Designing an antibody against molybdopterin converting factor

A surface leucine, with antibody side chains gathered around it, marks one end of this site on molybdopterin converting factor. From there the site runs along a helix of mixed polar and hydrophobic residues to a loop bearing an aspartate. Nothing here has been assayed: all structures and effects on binding are a model's predictions.

Target sequence: MEIQIISFGKISEFIAHQKLEISDISNTDELKAYLETSFPLLSNMKYKLSLNKDIVQENTAISNQDTVGIMPPFSGG

Starting antibody Fv: VH: QVQLQQSDAELVKPGASVKISCKASGYTSTSSVMHWAKQKPEQGLEWIGYIFLSSGKAKYNEKFKGKATLTADKSSSTAYMQLNSLTSEDSAVYFCKRSPKDHWGQGTTLTVSS VL: DIQMTQSPASLSVSVGETVTITCRASENIGIQLAWYQQKQGKSPQLLVYAASYLADGVPSRFSGSGSGTQYSLKINSLQSEDFGSYYCQHHFSLPLTFGGGTRLEIK

Predicted complex (target, then binder):
């Protein structure tokens, strides 16, 4: 499974836009765990995930070719 | 505060299997990853693999495929590592580590002796 | 696999000295690098994450630096409790390999 990662704001300084090959990640809770393991700076800051432009508010399934945004909680700030 | 408690030291014969446990206590987390590492005496650390605690999906260092099997019991917040077909080369201290924040268990000593 | 080459393998130093341990990655791993301290007979403990950020409770005499392929852990004014082994590990891609370690002995 391949997904697109798009980062915003300060997060883009340490997470580049990238395509991520994931074989055993199927939902946003698992993706969050993977991202915080790979980029521990996320674990010390507030951020939001989006899945295909919709903010993730609960554990949600991820499909091949989905786009995941990683963003600060308030973009105008 | 998360604490990791590993099962007691094991003394086993060659050819046997062993299952080492790592129990997390504190807040339940659906976004945590449990890692396992091996350390032989006077040697460095080797990464064995990790498991997503929420789903039980595991990823392995290729060197340990077939040797190690990682599982998790979400209801008890416990991760397990089974080691198969033990030889003296498997004698080591095995650690679990939870990420993020990288909390480590106390280690489990495995001695494989005839 | 990404190899982590750590140096020196061992070092004998006196209390009060400044120590630098290095770790080189065989590929660009950005800042996805951690440093661990392991005292004899104990489990490892996180010292530095994201190459340069001190973990909670780590004394300010420790500092991490580097990005790309070259990383350093520096200990200013070494204390007797700093004796032990030090390991780097990358978190860039699987397998998450460790460096070979540095044994720090108090002279």
């Amino acid at each position: 499974m391949e997904i697109q990662i798009i980062s915003f704001g300060k997060i883009s300084e340490f997470i580049a836009h990238q395509k991520l090959e994931i074989s055993d990640i199927s939902n946003t809770d698992e993706l969050k765990a993977y991202l915080e393991t790979s980029f521990p700076l996320l674990s010390n800051m507030k951020y939001k995930l989006s899945l295909n432009k919709d903010i993730v508010q609960e554990n949600t399934a991820i499909s091949n070719q989905d786009t995941v945004g990683i963003m600060p909680p308030f973009s105008g700030g | 505060q998360v604490q990791l408690q590993q099962s007691d030291a094991e003394l086993v014969k060659p050819g046997a299997s062993v299952k080492i446990s790592c129990k997390a206590s504190g807040y339940t987390s659906t976004s945590s990853v449990m890692h396992w590492a091996k350390q032989k005496p006077e040697q460095g650390l080797e990464w064995i693999g990790y498991i997503f605690l929420s789903s039980g999906k595991a990823k392995y260092n290729e060197k340990f495929k077939g040797k190690a099997t990682l599982t998790a019991d979400k209801s008890s917040s416990t991760a397990y590592m089974q080691l198969n077909s033990l030889t003296s080369e498997d004698s080591a201290v095995y650690f679990c580590k939870r990420s993020p924040k990288d909390h480590w268990g106390q280690g489990t000593t495995l001695t494989v002796s005839s | 696999d990404i190899q982590m080459t750590q140096s020196p393998a061992s070092l004998s130093v006196s209390v009060g000295e400044t120590v630098t341990i290095t770790c080189r990655a065989s590929e660009n791993i950005g800042i996805q690098l951690a440093w661990y301290q392991q005292k004899q007979g104990k489990s490892p403990q996180l010292l530095v994450y994201a190459a340069s950020y001190l973990a909670d409770g780590v004394p300010s005499r420790f500092s991490g630096s580097g990005s790309g392929t070259q990383y350093s852990l520096k200990i200013n004014s070494l204390q007797s409790e700093d004796f032990g082994s030090y390991y780097c590990q990358h978190h860039f891609s699987l397998p998450l390999t460790f460096g070979g370690g540095t044994r720090l002995e108090i002279k």

Numbering is sequential along each chain, not by an antibody scheme. Each mutant is built on and compared with the best design so far, called the template.

Q: Light-chain Ile31, in CDR-L1, grazes target Phe14 and Leu41. What follows from changing isoleucine 31 to phenylalanine?

A: Predicted affinity decreases. The mutant cannot be placed reliably on the target, so there are no new contacts to explain why.

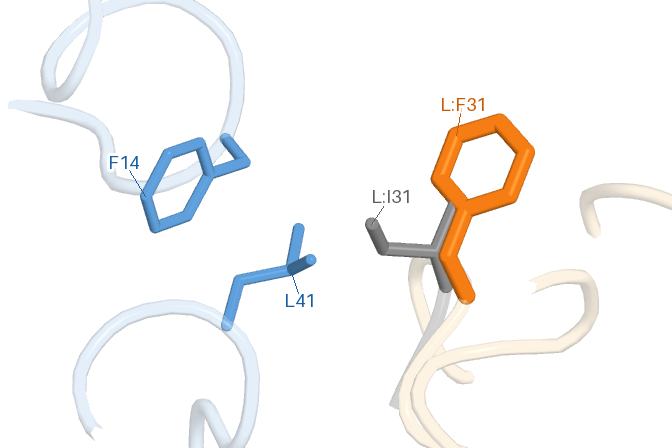
Light-chain isoleucine 31 to phenylalanine near target Phe14 and Leu41, with the old side chain gray, the new one orange and target residues blue. Throughout, dashed lines are the polar contacts of just the one model drawn; the description keeps to bonds found in a majority of the models.

Q: Light-chain Tyr49 rests on target Pro40 and Leu41 and hydrogen-bonds to Asn44, while light-chain Tyr53 also lies against Leu41. How about tyrosine 49 to threonine with tyrosine 53 to leucine?

A: The pair scores below the template and yields no dependable binding arrangement. Removing both rings may leave the hydrophobic patch poorly covered.

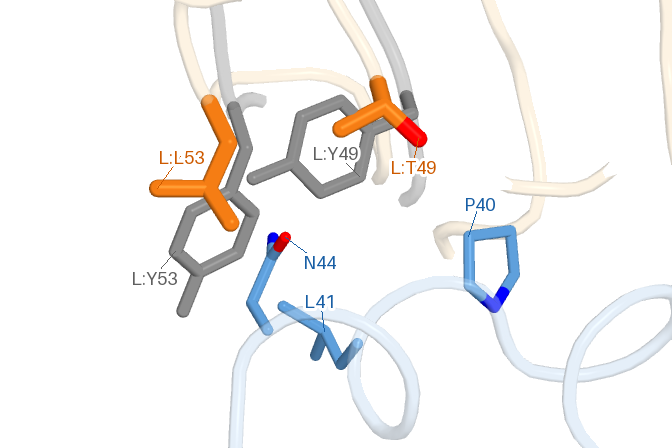
Light-chain tyrosine 49 to threonine and tyrosine 53 to leucine, with target Pro40, Leu41 and Asn44.

Q: Heavy-chain Ser31, in CDR-H1, sits against target Ala33. What does serine 31 to aspartate do?

A: It is predicted to diminish binding. The complex is too uncertain to read, though a negative charge near target Asp29 is a plausible liability.

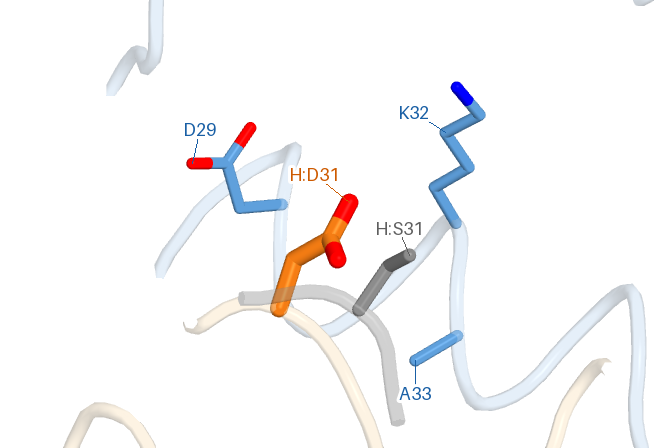
Heavy-chain serine 31 to aspartate, with target Asp29, Lys32 and Ala33.

Q: Light-chain Tyr53 leans on target Leu41, and light-chain Leu94 has no lasting target contact. What of tyrosine 53 to histidine with leucine 94 to proline?

A: The calculation favors this mutant, which becomes the template. His53 still packs against target Leu41, and Pro94 brushes target Tyr34. A smaller ring seems sufficient beside the leucine, and proline may stiffen CDR-L3, but their contributions cannot be separated.

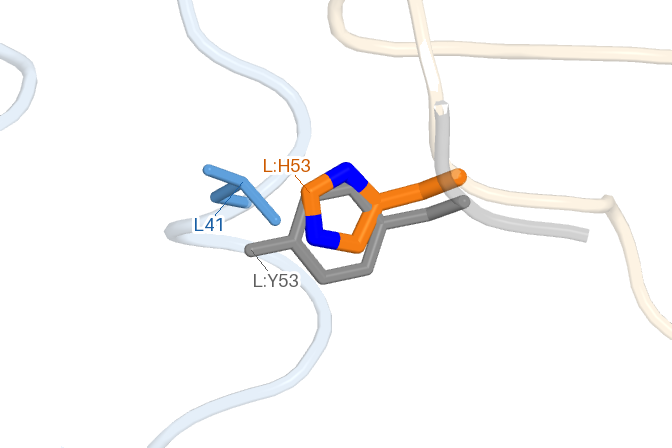
Light-chain tyrosine 53 to histidine beside target Leu41.

Q: Light-chain Phe92 only skims target Tyr34. How does phenylalanine 92 to serine fare?

A: Predicted affinity increases, and the serine is kept. It lightly touches target Tyr34 and Ser38, which hardly explains the gain. Perhaps shedding a bulky, little-used ring lets CDR-L3 settle more comfortably.

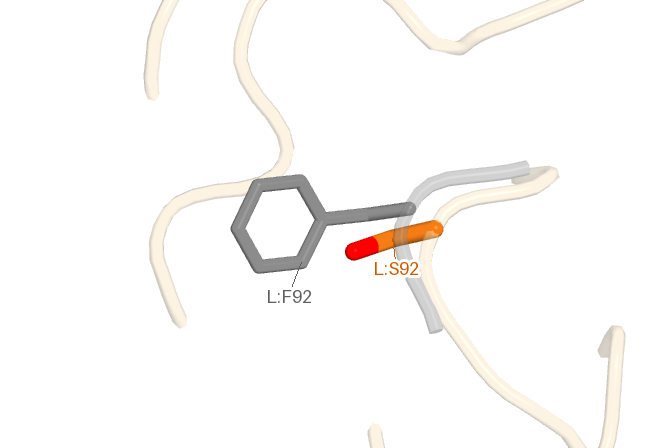
Light-chain phenylalanine 92 to serine, with no target residue near enough to draw.

Q: In CDR-H2, heavy-chain Tyr50 grazes target Asp24 and Tyr34, while heavy-chain Phe52 nestles against Ile25, Glu30, Ala33 and Tyr34 of the target. What happens with tyrosine 50 to leucine and phenylalanine 52 to tryptophan?

A: The mutant scores far below the template. Leu50 loses steady contact. Trp52 lies on target Asp24, Ile25, Glu30 and Tyr34 and hydrogen-bonds to the Glu30 backbone, and light-chain Gln32 gains packing against target Ser38. Added contacts do not ensure a better fit: the larger ring may strain the loop, or the lost tyrosine may matter more.

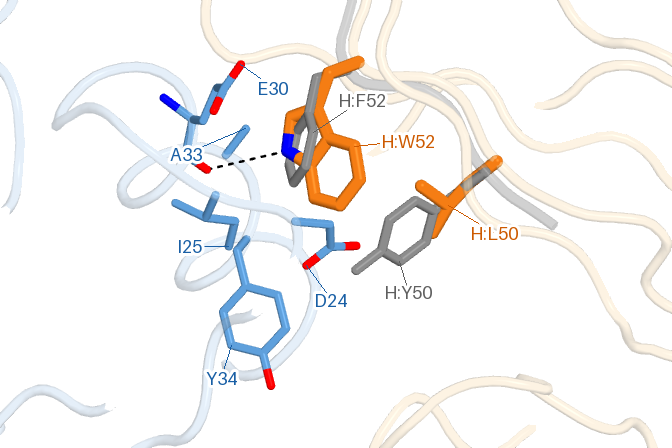
Heavy-chain tyrosine 50 to leucine and phenylalanine 52 to tryptophan, with target Asp24, Ile25, Glu30, Ala33 and Tyr34.

Q: Heavy-chain Ser32 just reaches target Ala33, and heavy-chain Lys101, in CDR-H3, hydrogen-bonds to target Asn44. What is the effect of serine 32 to phenylalanine with lysine 101 to asparagine?

A: Together they are predicted to be very damaging. Phe32 makes no firmer contact, and Asn101 loses the hydrogen bond, merely brushing target Ser43. Heavy-chain Phe52 also loses its packing against target Ala33 and Tyr34, as does heavy-chain Ser55 against target Glu30. Asparagine may be too short, or the new ring may displace neighboring loops.

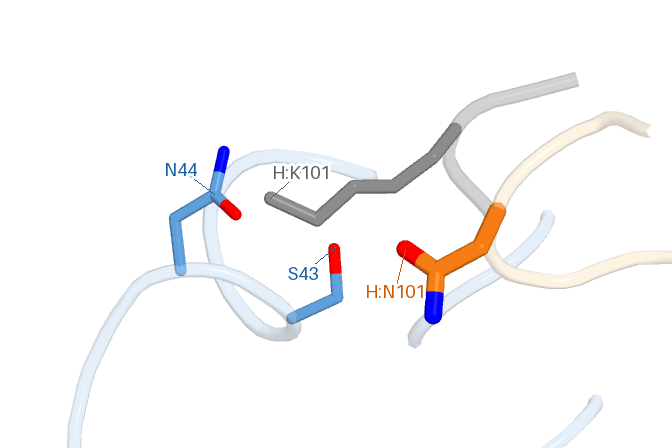
Heavy-chain lysine 101 to asparagine, with target Ser43 and Asn44.

Q: Heavy-chain Pro100 fits against target Glu36 and Ser43. What comes of proline 100 to glutamate?

A: Predicted affinity decreases sharply. The new carboxylate lands close to that of target Glu36, so repulsion is the likely cause. Losing proline's rigidity may add to the cost.

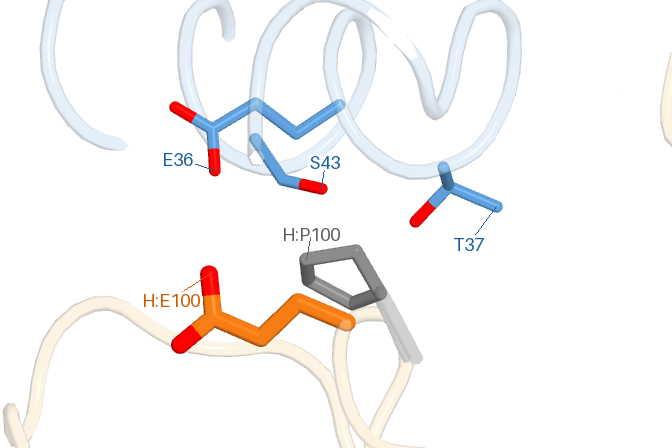
Heavy-chain proline 100 to glutamate, with target Glu36, Thr37 and Ser43.

Q: Heavy-chain Ser54 skims target Asp29 and Glu30, while heavy-chain Ser99 packs against and hydrogen-bonds to target Thr37. How do serine 54 to asparagine and serine 99 to aspartate perform?

A: The calculation strongly disfavors them. Asn54 grazes target Asp29, and Asp99 keeps both interactions with Thr37. However, heavy-chain Lys59 and Pro100 lose packing against target Asp24 and Glu36, respectively, and light-chain His91 loses its hydrogen bond to the target Thr37 backbone. An added charge amid the interface may unsettle its neighbors, though either substitution could contribute.

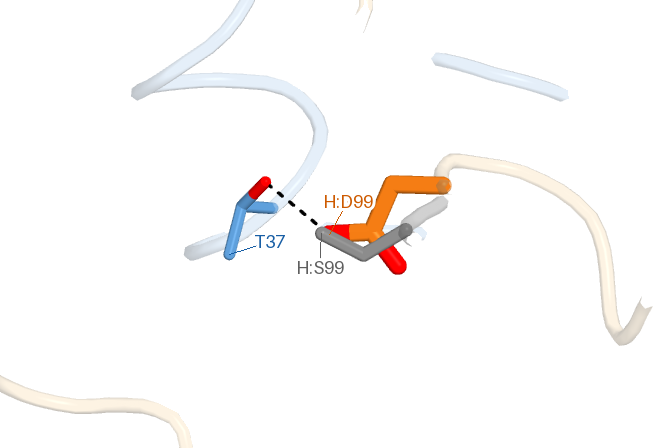
Heavy-chain serine 99 to aspartate beside target Thr37.

Q: Light-chain His91, in CDR-L3, hydrogen-bonds to the backbone of target Thr37. What about histidine 91 to glutamine?

A: This substitution is predicted to diminish binding. Gln91 has only glancing contact with target Thr37, Ser38 and Pro40, and heavy-chain Ser55 and Lys57 stop packing against target Glu30. Glutamine can form hydrogen bonds, but it may be too flexible to hold one here.

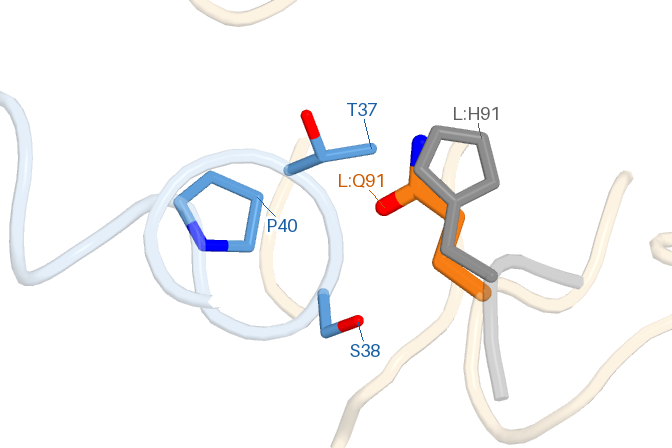
Light-chain histidine 91 to glutamine, with target Thr37, Ser38 and Pro40.

Q: Heavy-chain Tyr50 lies at the fringe of target Asp24 and Tyr34. What does tyrosine 50 to lysine bring?

A: It scores far below the template, with no trustworthy placement on the target. A nearby aspartate does not guarantee a salt bridge, and the ring may be needed to support the surrounding loops.

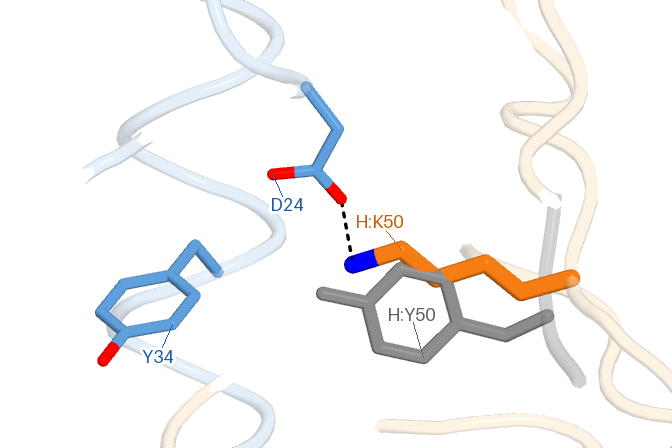
Heavy-chain tyrosine 50 to lysine, with target Asp24 and Tyr34.

Q: Heavy-chain Tyr50 lightly touches target Asp24 and Tyr34, as heavy-chain Ser54 does target Asp29 and Glu30. What results from tyrosine 50 to phenylalanine with serine 54 to glycine?

A: The pair is disfavored by the calculation. Phe50 packs against target Tyr34, but Gly54 has no steady contact, and light-chain His91 loses its bond to the target Thr37 backbone. The tyrosine hydroxyl may be useful, or glycine may loosen CDR-H2.

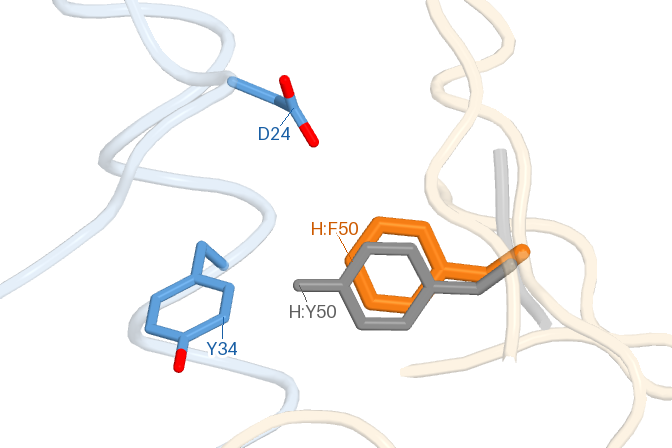
Heavy-chain tyrosine 50 to phenylalanine, with target Asp24 and Tyr34.

Q: Heavy-chain Lys57 lies along target Asp24 and Glu30, forming a salt bridge with Glu30 and a hydrogen bond to Ser26. Light-chain Ser93 has no steady target contact. How does lysine 57 to serine with serine 93 to leucine turn out?

A: It is predicted to boost binding, and both substitutions enter the template. Ser57 hydrogen-bonds to the target Asp24 backbone, and Leu93 brushes target Tyr34. Light-chain Gln32 and the backbone of light-chain His91 gain hydrogen bonds to target Ser38, while His91 releases the target Thr37 backbone. Exposed salt bridges are often worth little in water, so the new bonds may outweigh the loss, but neither substitution can be credited alone.

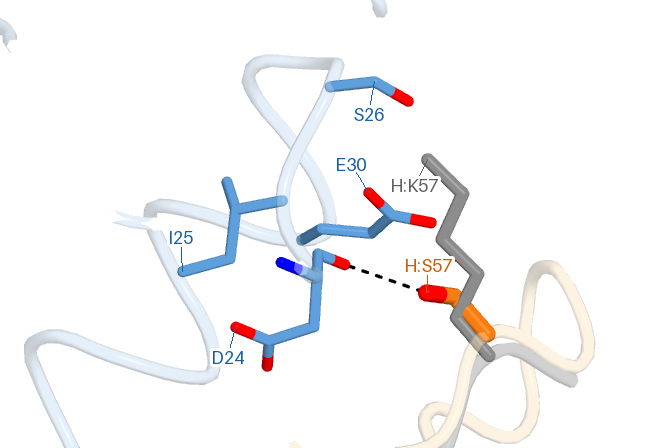
Heavy-chain lysine 57 to serine, with target Asp24, Ile25, Ser26 and Glu30.

Q: Heavy-chain Val33 rests on target Ala33. Light-chain His91 now shares backbone hydrogen bonds with target Ser38 and packs against Pro40. What follows from valine 33 to isoleucine with histidine 91 to threonine?

A: The combination is predicted to be advantageous and becomes the template. Ile33 reaches target Tyr34 as well as Ala33, and Thr91 keeps the bonds to target Ser38 while packing against it. Heavy-chain Ser31, Ser57 and Pro100 gain packing against target Asp29, Asp24 and Ala33, respectively. Heavy-chain Phe52 gives up target Ala33 and Tyr34, and heavy-chain Ser55 its packing against Glu30. Isoleucine's extra carbon may fill a gap, and compact threonine may sit more firmly than glutamine, though their effects are not isolated.

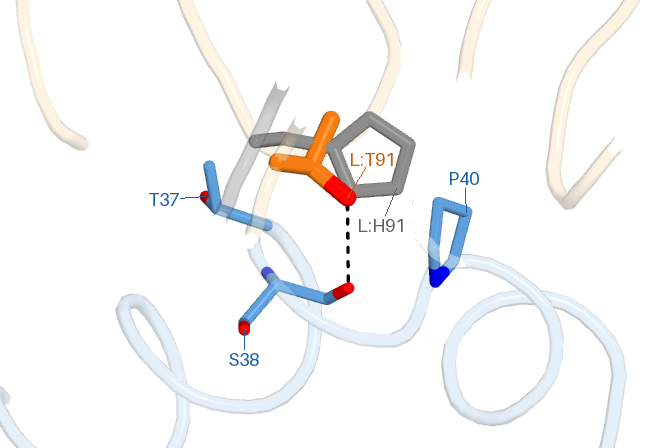
Light-chain histidine 91 to threonine, with target Thr37, Ser38 and Pro40.

Q: Light-chain Gln32 hydrogen-bonds to the side chain and backbone of target Ser38 and lies against Phe39, while light-chain Ala50 sits on target Leu41. What of glutamine 32 to aspartate with alanine 50 to glutamate?

A: Predicted affinity decreases greatly. Asp32 only grazes target Ser38 and Phe39. Glu50 spreads over target Phe39, Pro40 and Leu41, and light-chain Tyr49 gains packing against that leucine. Meanwhile, light-chain Thr91 loses packing and a hydrogen bond at target Ser38, and heavy-chain Ile33 slips off target Tyr34. Aspartate is probably too short for glutamine's bonds, and a charge against a hydrophobic patch is probably costly.

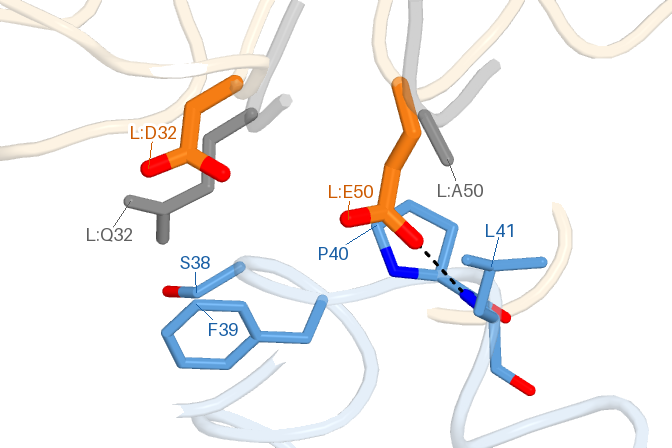
Light-chain glutamine 32 to aspartate and alanine 50 to glutamate, with target Ser38, Phe39, Pro40 and Leu41.

The best design carries heavy-chain Ile33 and Ser57 with light-chain His53, Thr91, Ser92, Leu93 and Pro94. It scores far above the starting antibody, and its interface is predicted with confidence.

Final sequence: VH: QVQLQQSDAELVKPGASVKISCKASGYTSTSSIMHWAKQKPEQGLEWIGYIFLSSGSAKYNEKFKGKATLTADKSSSTAYMQLNSLTSEDSAVYFCKRSPKDHWGQGTTLTVSS VL: DIQMTQSPASLSVSVGETVTITCRASENIGIQLAWYQQKQGKSPQLLVYAASHLADGVPSRFSGSGSGTQYSLKINSLQSEDFGSYYCQHTSLPPLTFGGGTRLEIK

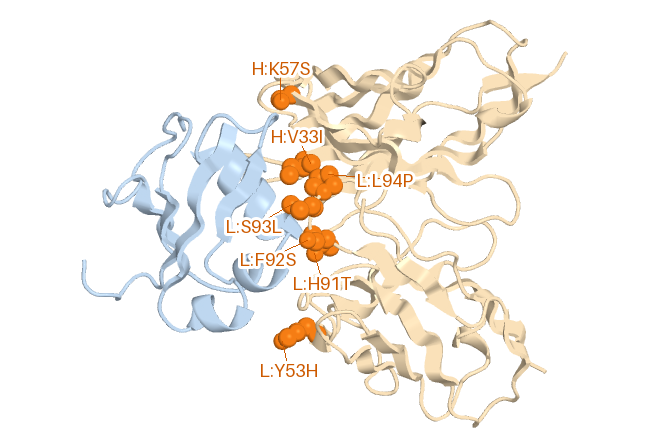
The whole final complex, with the target pale blue, the antibody pale orange and side chains that differ from the start as orange spheres.

In the heavy chain, the predictions favor hydrophobic Ile33, Phe52 and Pro100 along the target helix from Glu30 to Glu36, with small, neutral Ser99 bonding to target Thr37. Around target Asp24 and Glu30 they favor the hydroxyl-bearing heavy-chain Tyr50, Ser55 and Ser57, all hydrogen-bonded in the final model, and a salt bridge from position 57 appears dispensable. Heavy-chain Lys59 and Lys101 reach target Ser23 and Ser43 at the edges.

In the light chain, they favor neutral hydrogen-bonding partners, Gln32 and Thr91, at target Ser38, with a small residue at light-chain position 92. Light-chain Tyr49, Ala50 and His53 cover target Pro40 and Leu41 with rings and a methyl group. The predictions argue against new acidic residues near the target's own acids or its hydrophobic patch, against replacing heavy-chain Tyr50, and against extra aromatic bulk where contact is only glancing, though several of these lessons rest on paired substitutions.